# Fitting an antibody to a charged face of a Sphingobium toxin

How do you grip a protein surface that water already serves well? Our target, a toxin from an unclassified Sphingobium, presents helices rich in acidic side chains, with basic and hydrophobic ones scattered among them. Burying a charge costs it its water, so a binder has to offer something in return.

The toxin, or possibly one domain of it, reads: MRQIVLRPQAQDDIDKIWDYSAEQWDMDQADAYVGDIRAAIRFIATSPFIGTDCAHLARGLRKLNSGSHAIFYLHGNERIDIVRILHQRADHLNYLE

We start from this antibody Fv: VH: EVQLVESGGGLVKPGGSLKLSCAASGFTISDYWMSWVRQSPEKRLEWVATIEADLYITYYPDSVKGRFTISRDNAKNTLYLQMSSLRSDDTAIYYCTRYEWHRQRSDYWGQGTILTVSS VL: DIVVTQSPKFMSTSAGDRVSITCKARQDIRKRLNWYQQKPGQSPKLLIYRASNRETGVPDRFTGSGSGTDFTLTISSVQSEDVADYFCQQYKGGTGTFGAGTKLELK

Predicted starting complex, target first:
């Protein structure tokens, strides 16, 4: 499993997703939803090519969907950088620049 | 019953090293994030290390980064804090805590082990 | 690191009184603040998480409130077993910063 790095904005994205989910449903469902996102991140670290190529947004960028969110990451031989975790219907270009 | 029992504290000279242990029972340590929090003689609390269960990321404040290493042995259900380059201001009670990640809180604390760094 | 300022440092009160302890963050932390209780000779115990949620087993006389930068722990009717030090903690990911603490005593 490659080393995982959560960029500060990605950590803030996870926090905001939890907050929103707890407001819309409840804390138990927010826990489960964010748990699924974290499980997807672990899967990326094991199988970094599983995500979709997103070079149109940034060089080397890939994404993997989890629920209604997309996990944007860069991968190398020894490390996975989690760049952002954004809602699938958001204008991703505005958040990746 | 969840229990956390710290050990390994003692008197150490400045520049020295020491390894703290925390034996966990009543839960599986690999299922939880774990943290170390210290309390100075003035009663101030300072978080000093966290290790993730799921992504294995470790976290340290600048005050101890590069000097302290958190680790665990899942087979022994035990958490560790390896400390080096110790200074007098590292003198504290060191608590092992279980860290519930989703809601980001230390929900169980051990009784603490005392480290004194003095010439 | 987000600095949190806790006040008052000391509080002396009578049993049955309503008391409040405040914690202020230098920047907006939404609801990411916990409260811990430390009775004499004991380790800290979690009271309140996410500004206002009581941990299991915490009496309902303990109420957390606030969001953004200003947070309050209120004890609606202080009891003798509430004599303790109280600490707020802001958190972010696997990290956090504690307030300096408030010592609550009974007259």
């Amino acid at each position: 499993m490659r080393q995982i790095v959560l960029r500060p904005q990605a950590q803030d994205d996870i926090d905001k997703i939890w907050d929103y989910s707890a407001e819309q449903w409840d804390m138990d469902q927010a826990d489960a939803y964010v748990g699924d996102i974290r499980a997807a991140i672990r899967f990326i670290a094991t199988s970094p090519f599983i995500g979709t190529d997103c070079a149109h947004l940034a060089r080397g960028l890939r994404k993997l969907n989890s629920g209604s969110h997309a996990i944007f990451y860069l991968h190398g031989n020894e490390r996975i950088d989690i760049v952002r975790i954004l809602h699938q219907r958001a204008d991703h270009l505005n958040y990746l620049e | 019953e969840v229990q956390l029992v710290e050990s390994g504290g003692g008197l150490v000279k400045p520049g020295g090293s020491l390894k703290l242990s925390c034996a966990a029972s009543g839960f599986t340590i690999s299922d939880y994030w774990m943290s170390w929090v210290r309390q100075s003689p003035e009663k101030r609390l300072e978080w000093v290390a966290t290790i993730e269960a799921d992504l294995y990321i470790t976290y340290y404040p600048d005050s101890v980064k590069g000097r302290f290493t958190i680790s665990r042995d899942n087979a022994k259900n035990t958490l560790y804090l390896q400390m080096s380059s110790l200074r007098s201001d590292d003198t504290a009670i060191y608590y092992c805590t279980r860290y519930e990640w989703h809601r980001q809180r230390s929900d169980y604390w051990g009784q603490g082990t005392i480290l004194t760094v003095s010439s | 690191d987000i600095v949190v300022t806790q006040s008052p440092k000391f509080m002396s009160t009578s049993a049955g009184d309503r008391v409040s302890i405040t914690c202020k963050a230098r920047q907006d932390i939404r609801k990411r603040l916990n409260w811990y209780q430390q009775k004499p000779g004991q380790s800290p115990k979690l009271l309140i998480y996410r500004a206002s949620n009581r941990e299991t087993g915490v009496p309902d006389r303990f109420t957390g409130s606030g969001s953004g930068t200003d947070f309050t722990l209120t004890i609606s009717s202080v009891q003798s077993e509430d004599v303790a030090d109280y600490f707020c903690q802001q958190y972010k990911g696997g990290t956090g910063t504690f307030g300096a603490g408030t010592k609550l005593e009974l007259k």

Every structure here is a prediction, and every verdict on binding is inferred from those structures, with nothing measured.

Numbering runs sequentially along each chain. Antibody residues carry VH or VL, and all others belong to the toxin. A script chooses the edits, and each mutant is compared with the baseline, the best design so far.

## 1. VH R103Y and VL R32Y

This mutant is predicted to bind much more weakly. In the baseline, VH R103 in CDR-H3 lies against W18 and M27 and forms salt bridges with D28 and D31. VL R32 in CDR-L1 bridges D15 and D19. Tyrosines cannot supply those charges, though with no reliable pose we cannot trace the damage.

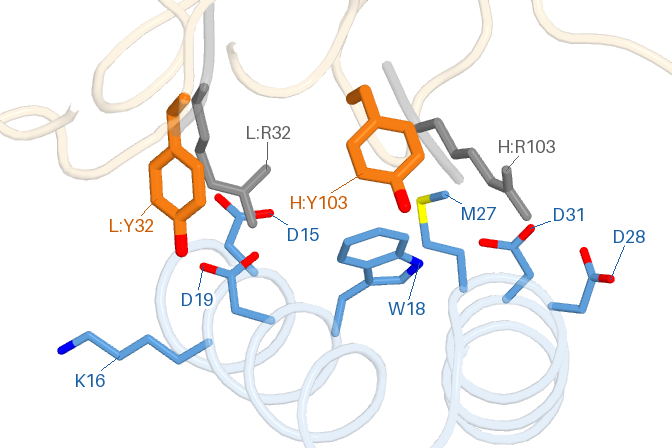
VH R103Y and VL R32Y are overlaid on the baseline pose near D15, D19, D28 and D31, with old side chains gray, new ones orange and toxin residues blue. These views use one predicted model apiece and draw its polar contacts as dashes; the description keeps to bonds found in a majority of the models.

## 2. VH R103L and VL N53M

With these edits, predicted binding is far weaker. The leucine gives up both salt bridges and W18, and only grazes M27. The methionine in CDR-L2 also just grazes M27, which the asparagine rested against. Adding hydrophobic side chains evidently does not guarantee packing.

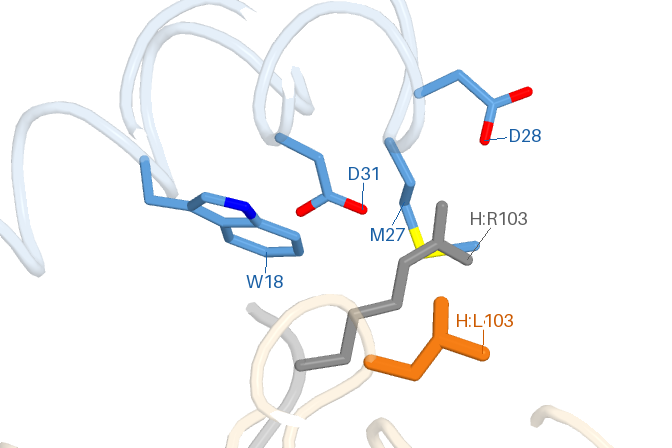
VH R103L is shown with W18, M27, D28 and D31.

## 3. VH H102Y and VH R103I

We get about the same predicted binding. Where the histidine touched D31, the tyrosine meets W18, V34 and R38 and hydrogen-bonds to R38. The isoleucine keeps only W18, and VL R32 loses its bridge to D15. New packing may offset the lost charge pairs.

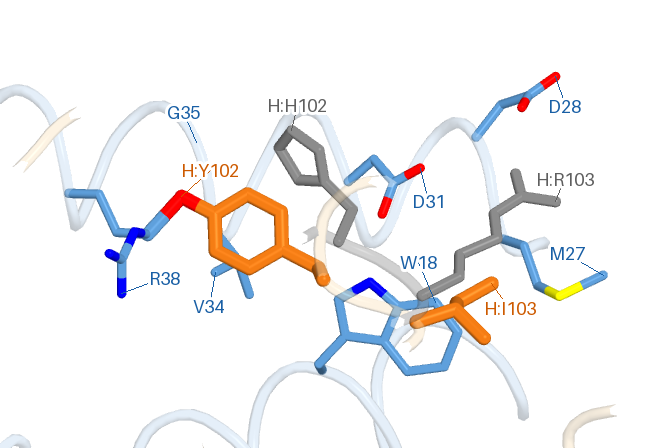
VH H102Y and R103I are shown with W18, D31, V34 and R38.

## 4. VH Y59E and VL G93L

The pair is predicted to bind more weakly. VH position 59, in CDR-H2, skims Q11 before and after. The leucine in CDR-L3 settles against Q11, and VH W101 gains V34 and G35. These contacts don't explain the decline.

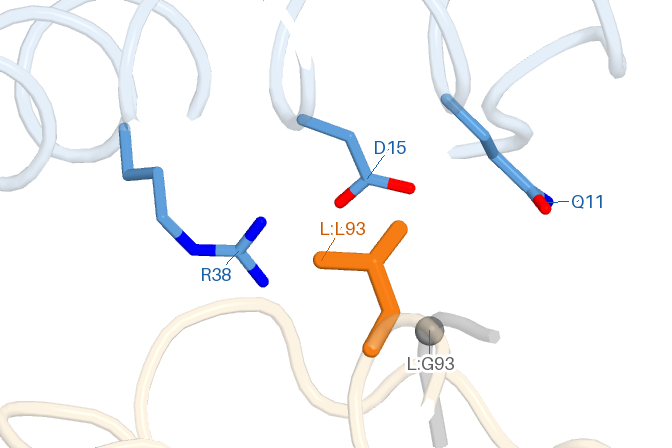
VL G93L is shown with Q11, D15 and R38.

## 5. VH R103I and VL R32S

Much weaker binding is predicted, and no trustworthy pose emerges. Both arginines again lose the charge that paired them with aspartates. VH R103I was tolerated alongside VH H102Y, so either that tyrosine compensated or losing VL R32 is the greater harm.

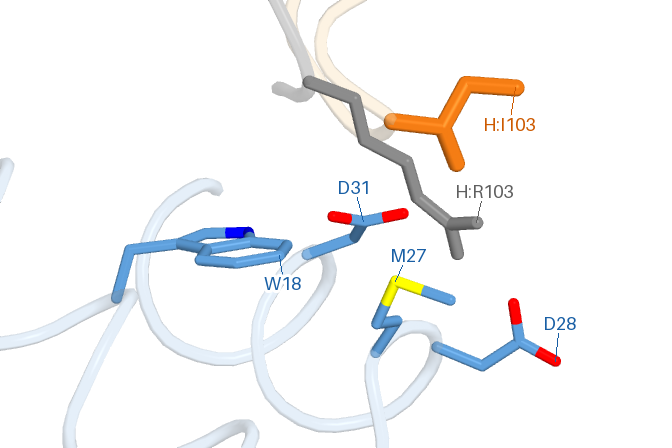
VH R103I is overlaid on the baseline pose near W18, M27, D28 and D31.

## 6. VL R32S and VL G93P

This mutant, too, is predicted to bind far more weakly. Short, neutral serine loses the bridges to D15 and D19. Proline presses against D15 but offers it no charge. VH R103 is unedited here, so suspicion of the edit at VL R32 grows.

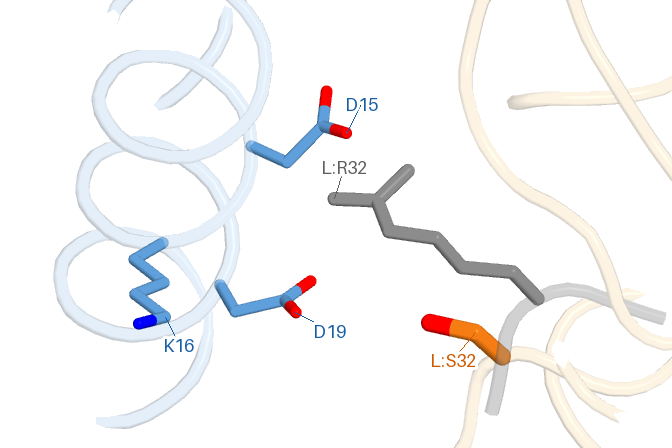
VL R32S is shown with D15, K16 and D19.

## 7. VH D54V and VL Y49L

The modelled complex binds much more weakly. VH D54 in CDR-H2 formed a salt bridge with R38. Valine instead lies against R38 and R42, with a backbone hydrogen bond to R42, while the framework leucine makes fuller contact with M27. Packing is probably a poor substitute for an acid beside these arginines.

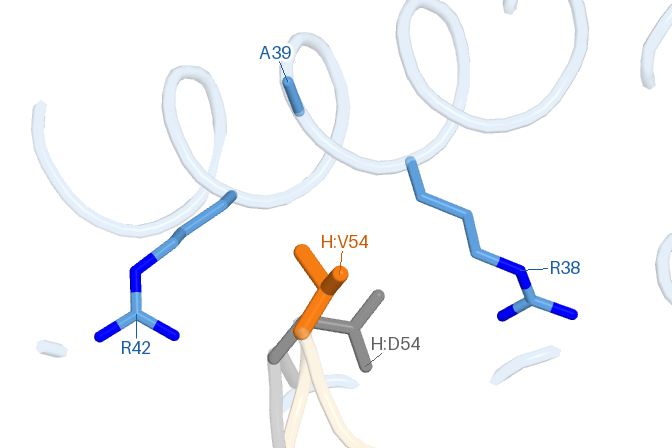
VH D54V is shown with R38, A39 and R42.

## 8. VH L55K and VL R32H

Predicted binding is far weaker here. VH L55 nestled between I4, I41 and the stems of R38 and R42. Lysine, an awkward guest among hydrophobic and positive groups, holds none of them, and VH D54 switches from R38 to R42. The histidine still touches D15 and hydrogen-bonds to D19, but forms no salt bridge. Either edit could be costly.

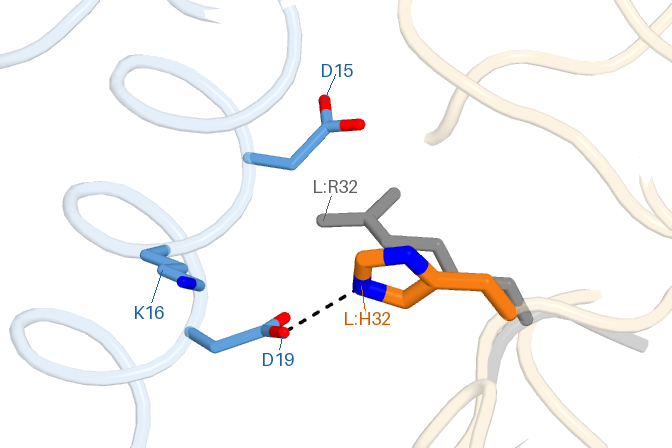
VL R32H is shown with D15, K16 and D19.

## 9. VH W101S and VH H102Y

This mutant is predicted to bind more tightly and becomes the baseline. Serine gives up the tryptophan's contact with R38, while tyrosine extends from D31 across V34, G35 and R38. Glycine leaves an opening on a helix that suits a flat ring, and the smaller serine may make room for it. VL K31 and VL R50 also gain salt bridges to E23. The credit belongs to the pair.

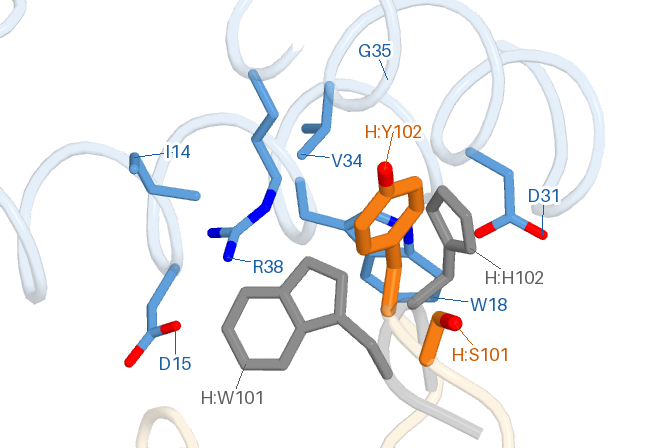
VH W101S and H102Y are shown with D31, V34, G35 and R38.

## 10. VH Y102V and VL K31E

The prediction is much weaker binding, without a dependable pose. Valine is probably too small to cover the tyrosine's stretch of helix. The glutamate puts a negative charge where lysine paired with E23, inviting repulsion.

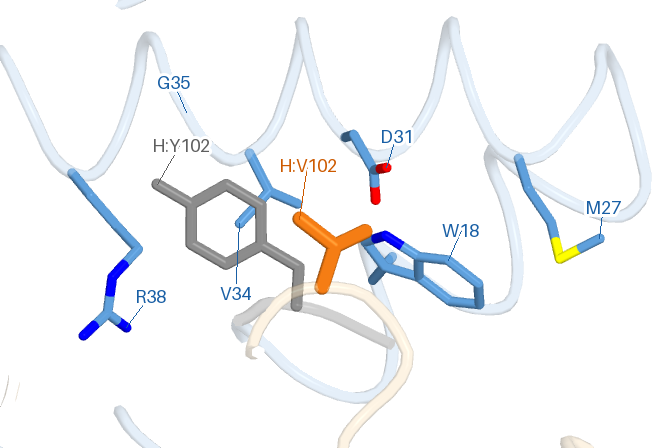
VH Y102V is overlaid on the baseline pose near D31, V34, G35 and R38.

## 11. VL R32T and VL Y49F

These edits are predicted to bind far more weakly. Phenylalanine preserves the contact with M27. Threonine, however, loses both salt bridges and the arginine's hydrogen bond to the D15 backbone, making it the likelier cause. Even VH E52 and VH L55 let go of R38.

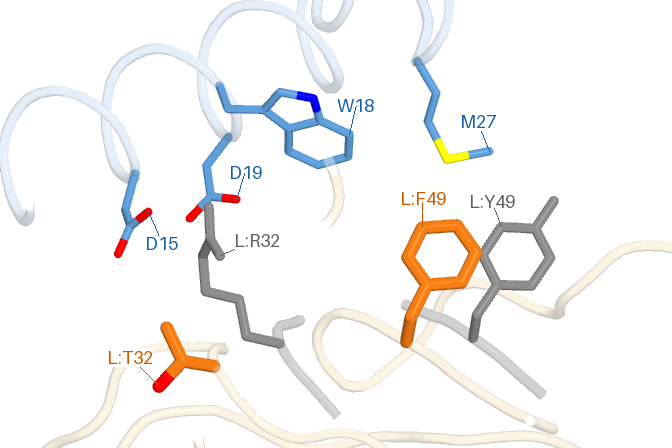
VL R32T and Y49F are shown with D15, W18, D19 and M27.

## 12. VH Y59R and VH R103T

Predicted binding is essentially unchanged. The new arginine hydrogen-bonds to Q11, which tyrosine only brushed. Threonine retains W18 but loses M27, D28 and D31. So the bridges from VH R103 can be spared in some settings, perhaps when another contact compensates.

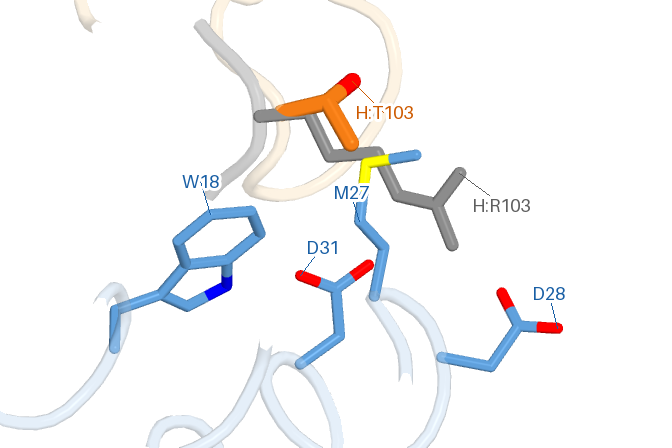
VH R103T is shown with W18, M27, D28 and D31.

## 13. VL E55Q and VL G94N

Here the prediction hardly moves. VL position 55 stays out of contact, and the asparagine merely brushes Q11, so both appear peripheral. VL K31 loses its bridge to E23, apparently at little cost.

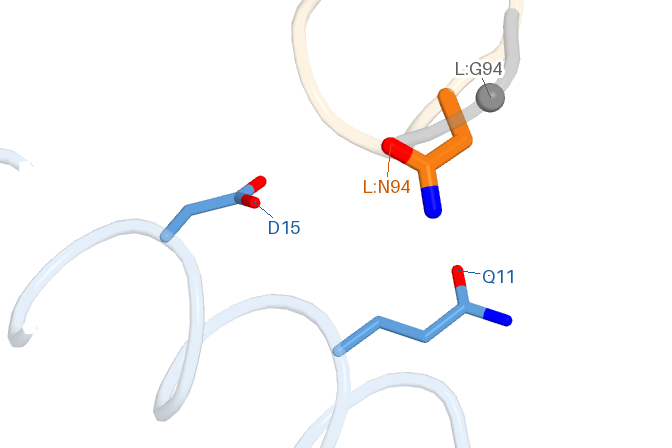
VL G94N is shown with Q11 and D15.

## 14. VL R32N and VL N53V

Once more, the mutant is predicted to bind much more weakly. Asparagine only skims D15 and D19. Valine makes better contact with M27 and VL R30 gains a bridge to D12, but neither rescues it. Polarity alone seems unable to replace arginine's reach and charge.

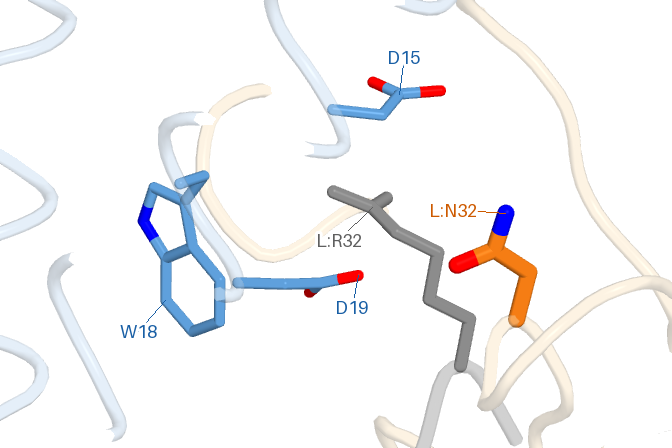
VL R32N is shown with D15, W18 and D19.

## 15. VH W33R and VH Y102Q

Far weaker binding is expected, and the pose is uncertain. Both original rings lay against R38. The edit in CDR-H1 brings a positive charge toward that arginine, while glutamine lacks tyrosine's broad face. Either could contribute.

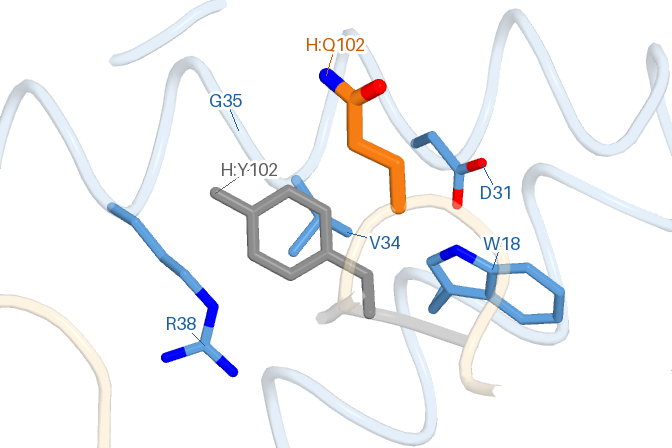
VH Y102Q is overlaid on the baseline pose near D31, V34, G35 and R38.

## 16. VL K92H and VL G93K

Binding is predicted to be much weaker. VL G93 made a backbone hydrogen bond to D15; lysine loses it and only brushes Q11, D12 and D15. Histidine remains marginal near D12, and VL R50 loses its bridge to E23. A positive charge near acids seems of little use unless it is positioned to pair.

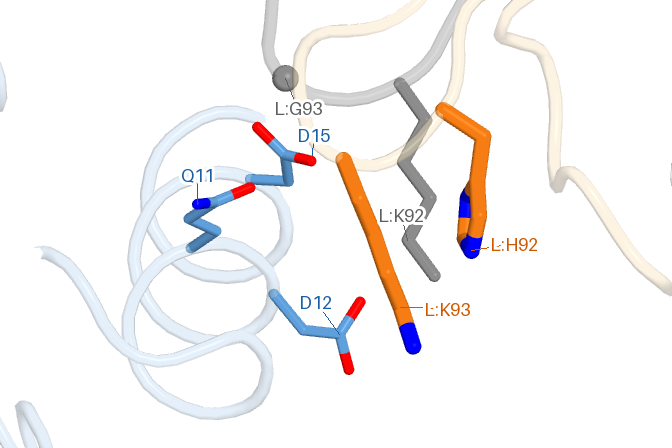
VL K92H and G93K are shown with Q11, D12 and D15.

## 17. VH E52D and VH A53H

The model predicts tighter binding, and both edits enter the baseline. Aspartate keeps the salt bridge to R38 with a shorter, less flexible side chain. Position 53 makes no lasting contact either way. VH W33 leaves R38, and VL R32 adds packing against D19. The loop may sit better, but the contacts don't settle why.

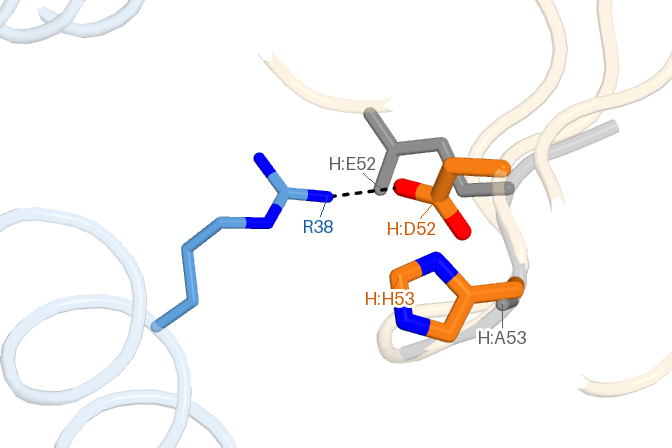
VH E52D and A53H are shown with R38.

## 18. VH R103I and VL G93N

This mutant is predicted to bind more weakly. Asparagine preserves the backbone hydrogen bond to D15, while isoleucine keeps W18 but loses M27 and both salt bridges. CDR-L1 also loses some contact with D19 and E23. Unlike the neutral cases at VH position 103, the partner edit adds no contact of its own, which may leave the loss exposed.

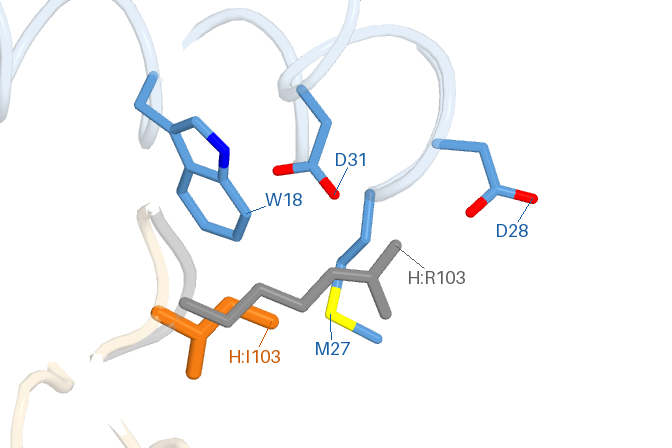
VH R103I is shown with W18, M27, D28 and D31.

## What this toxin wants from a binder

The best design is mutant 17, carrying VH E52D, A53H, W101S and H102Y. It has a confidently modelled interface and is predicted to bind far more tightly than the start.

Its sequence is: VH: EVQLVESGGGLVKPGGSLKLSCAASGFTISDYWMSWVRQSPEKRLEWVATIDHDLYITYYPDSVKGRFTISRDNAKNTLYLQMSSLRSDDTAIYYCTRYESYRQRSDYWGQGTILTVSS VL: DIVVTQSPKFMSTSAGDRVSITCKARQDIRKRLNWYQQKPGQSPKLLIYRASNRETGVPDRFTGSGSGTDFTLTISSVQSEDVADYFCQQYKGGTGTFGAGTKLELK

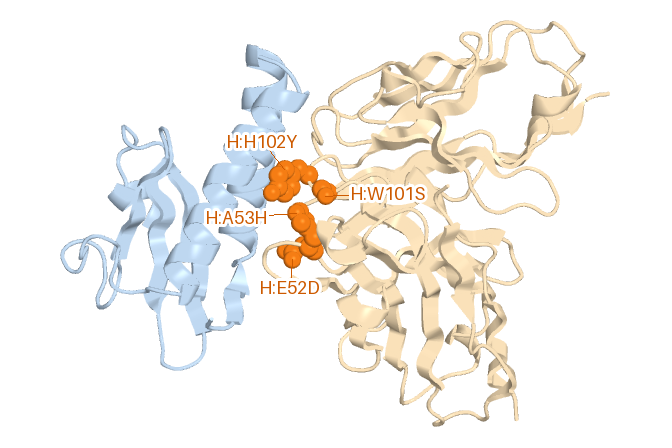
The final complex shows the toxin in pale blue and the antibody in pale orange, with side chains that differ from the start as orange spheres.

Because edits always come in pairs, the lessons for single positions are inferences. Most consistently, the predictions favor arginine at VL 32, spanning D15 and D19: every mutant replacing it fares far worse. Nearby, they favor glycine at VL 93, with its backbone bonded to D15. VL R30, K31 and R50 add supporting bridges to D19 and E23.

Around R38, the predictions favor aspartates at VH 52 and 54, and leucine at VH 55 against I4 and I41. They favor tyrosine at VH 102, lying over V34 and G35, with a small neighbor at VH 101. Arginine at VH 103 suits W18, M27, D28 and D31, although it can sometimes be traded away.

They disfavor adding positive charge beside R38, adding negative charge beside E23, and, in most settings, exchanging a well-placed salt bridge for a little extra packing.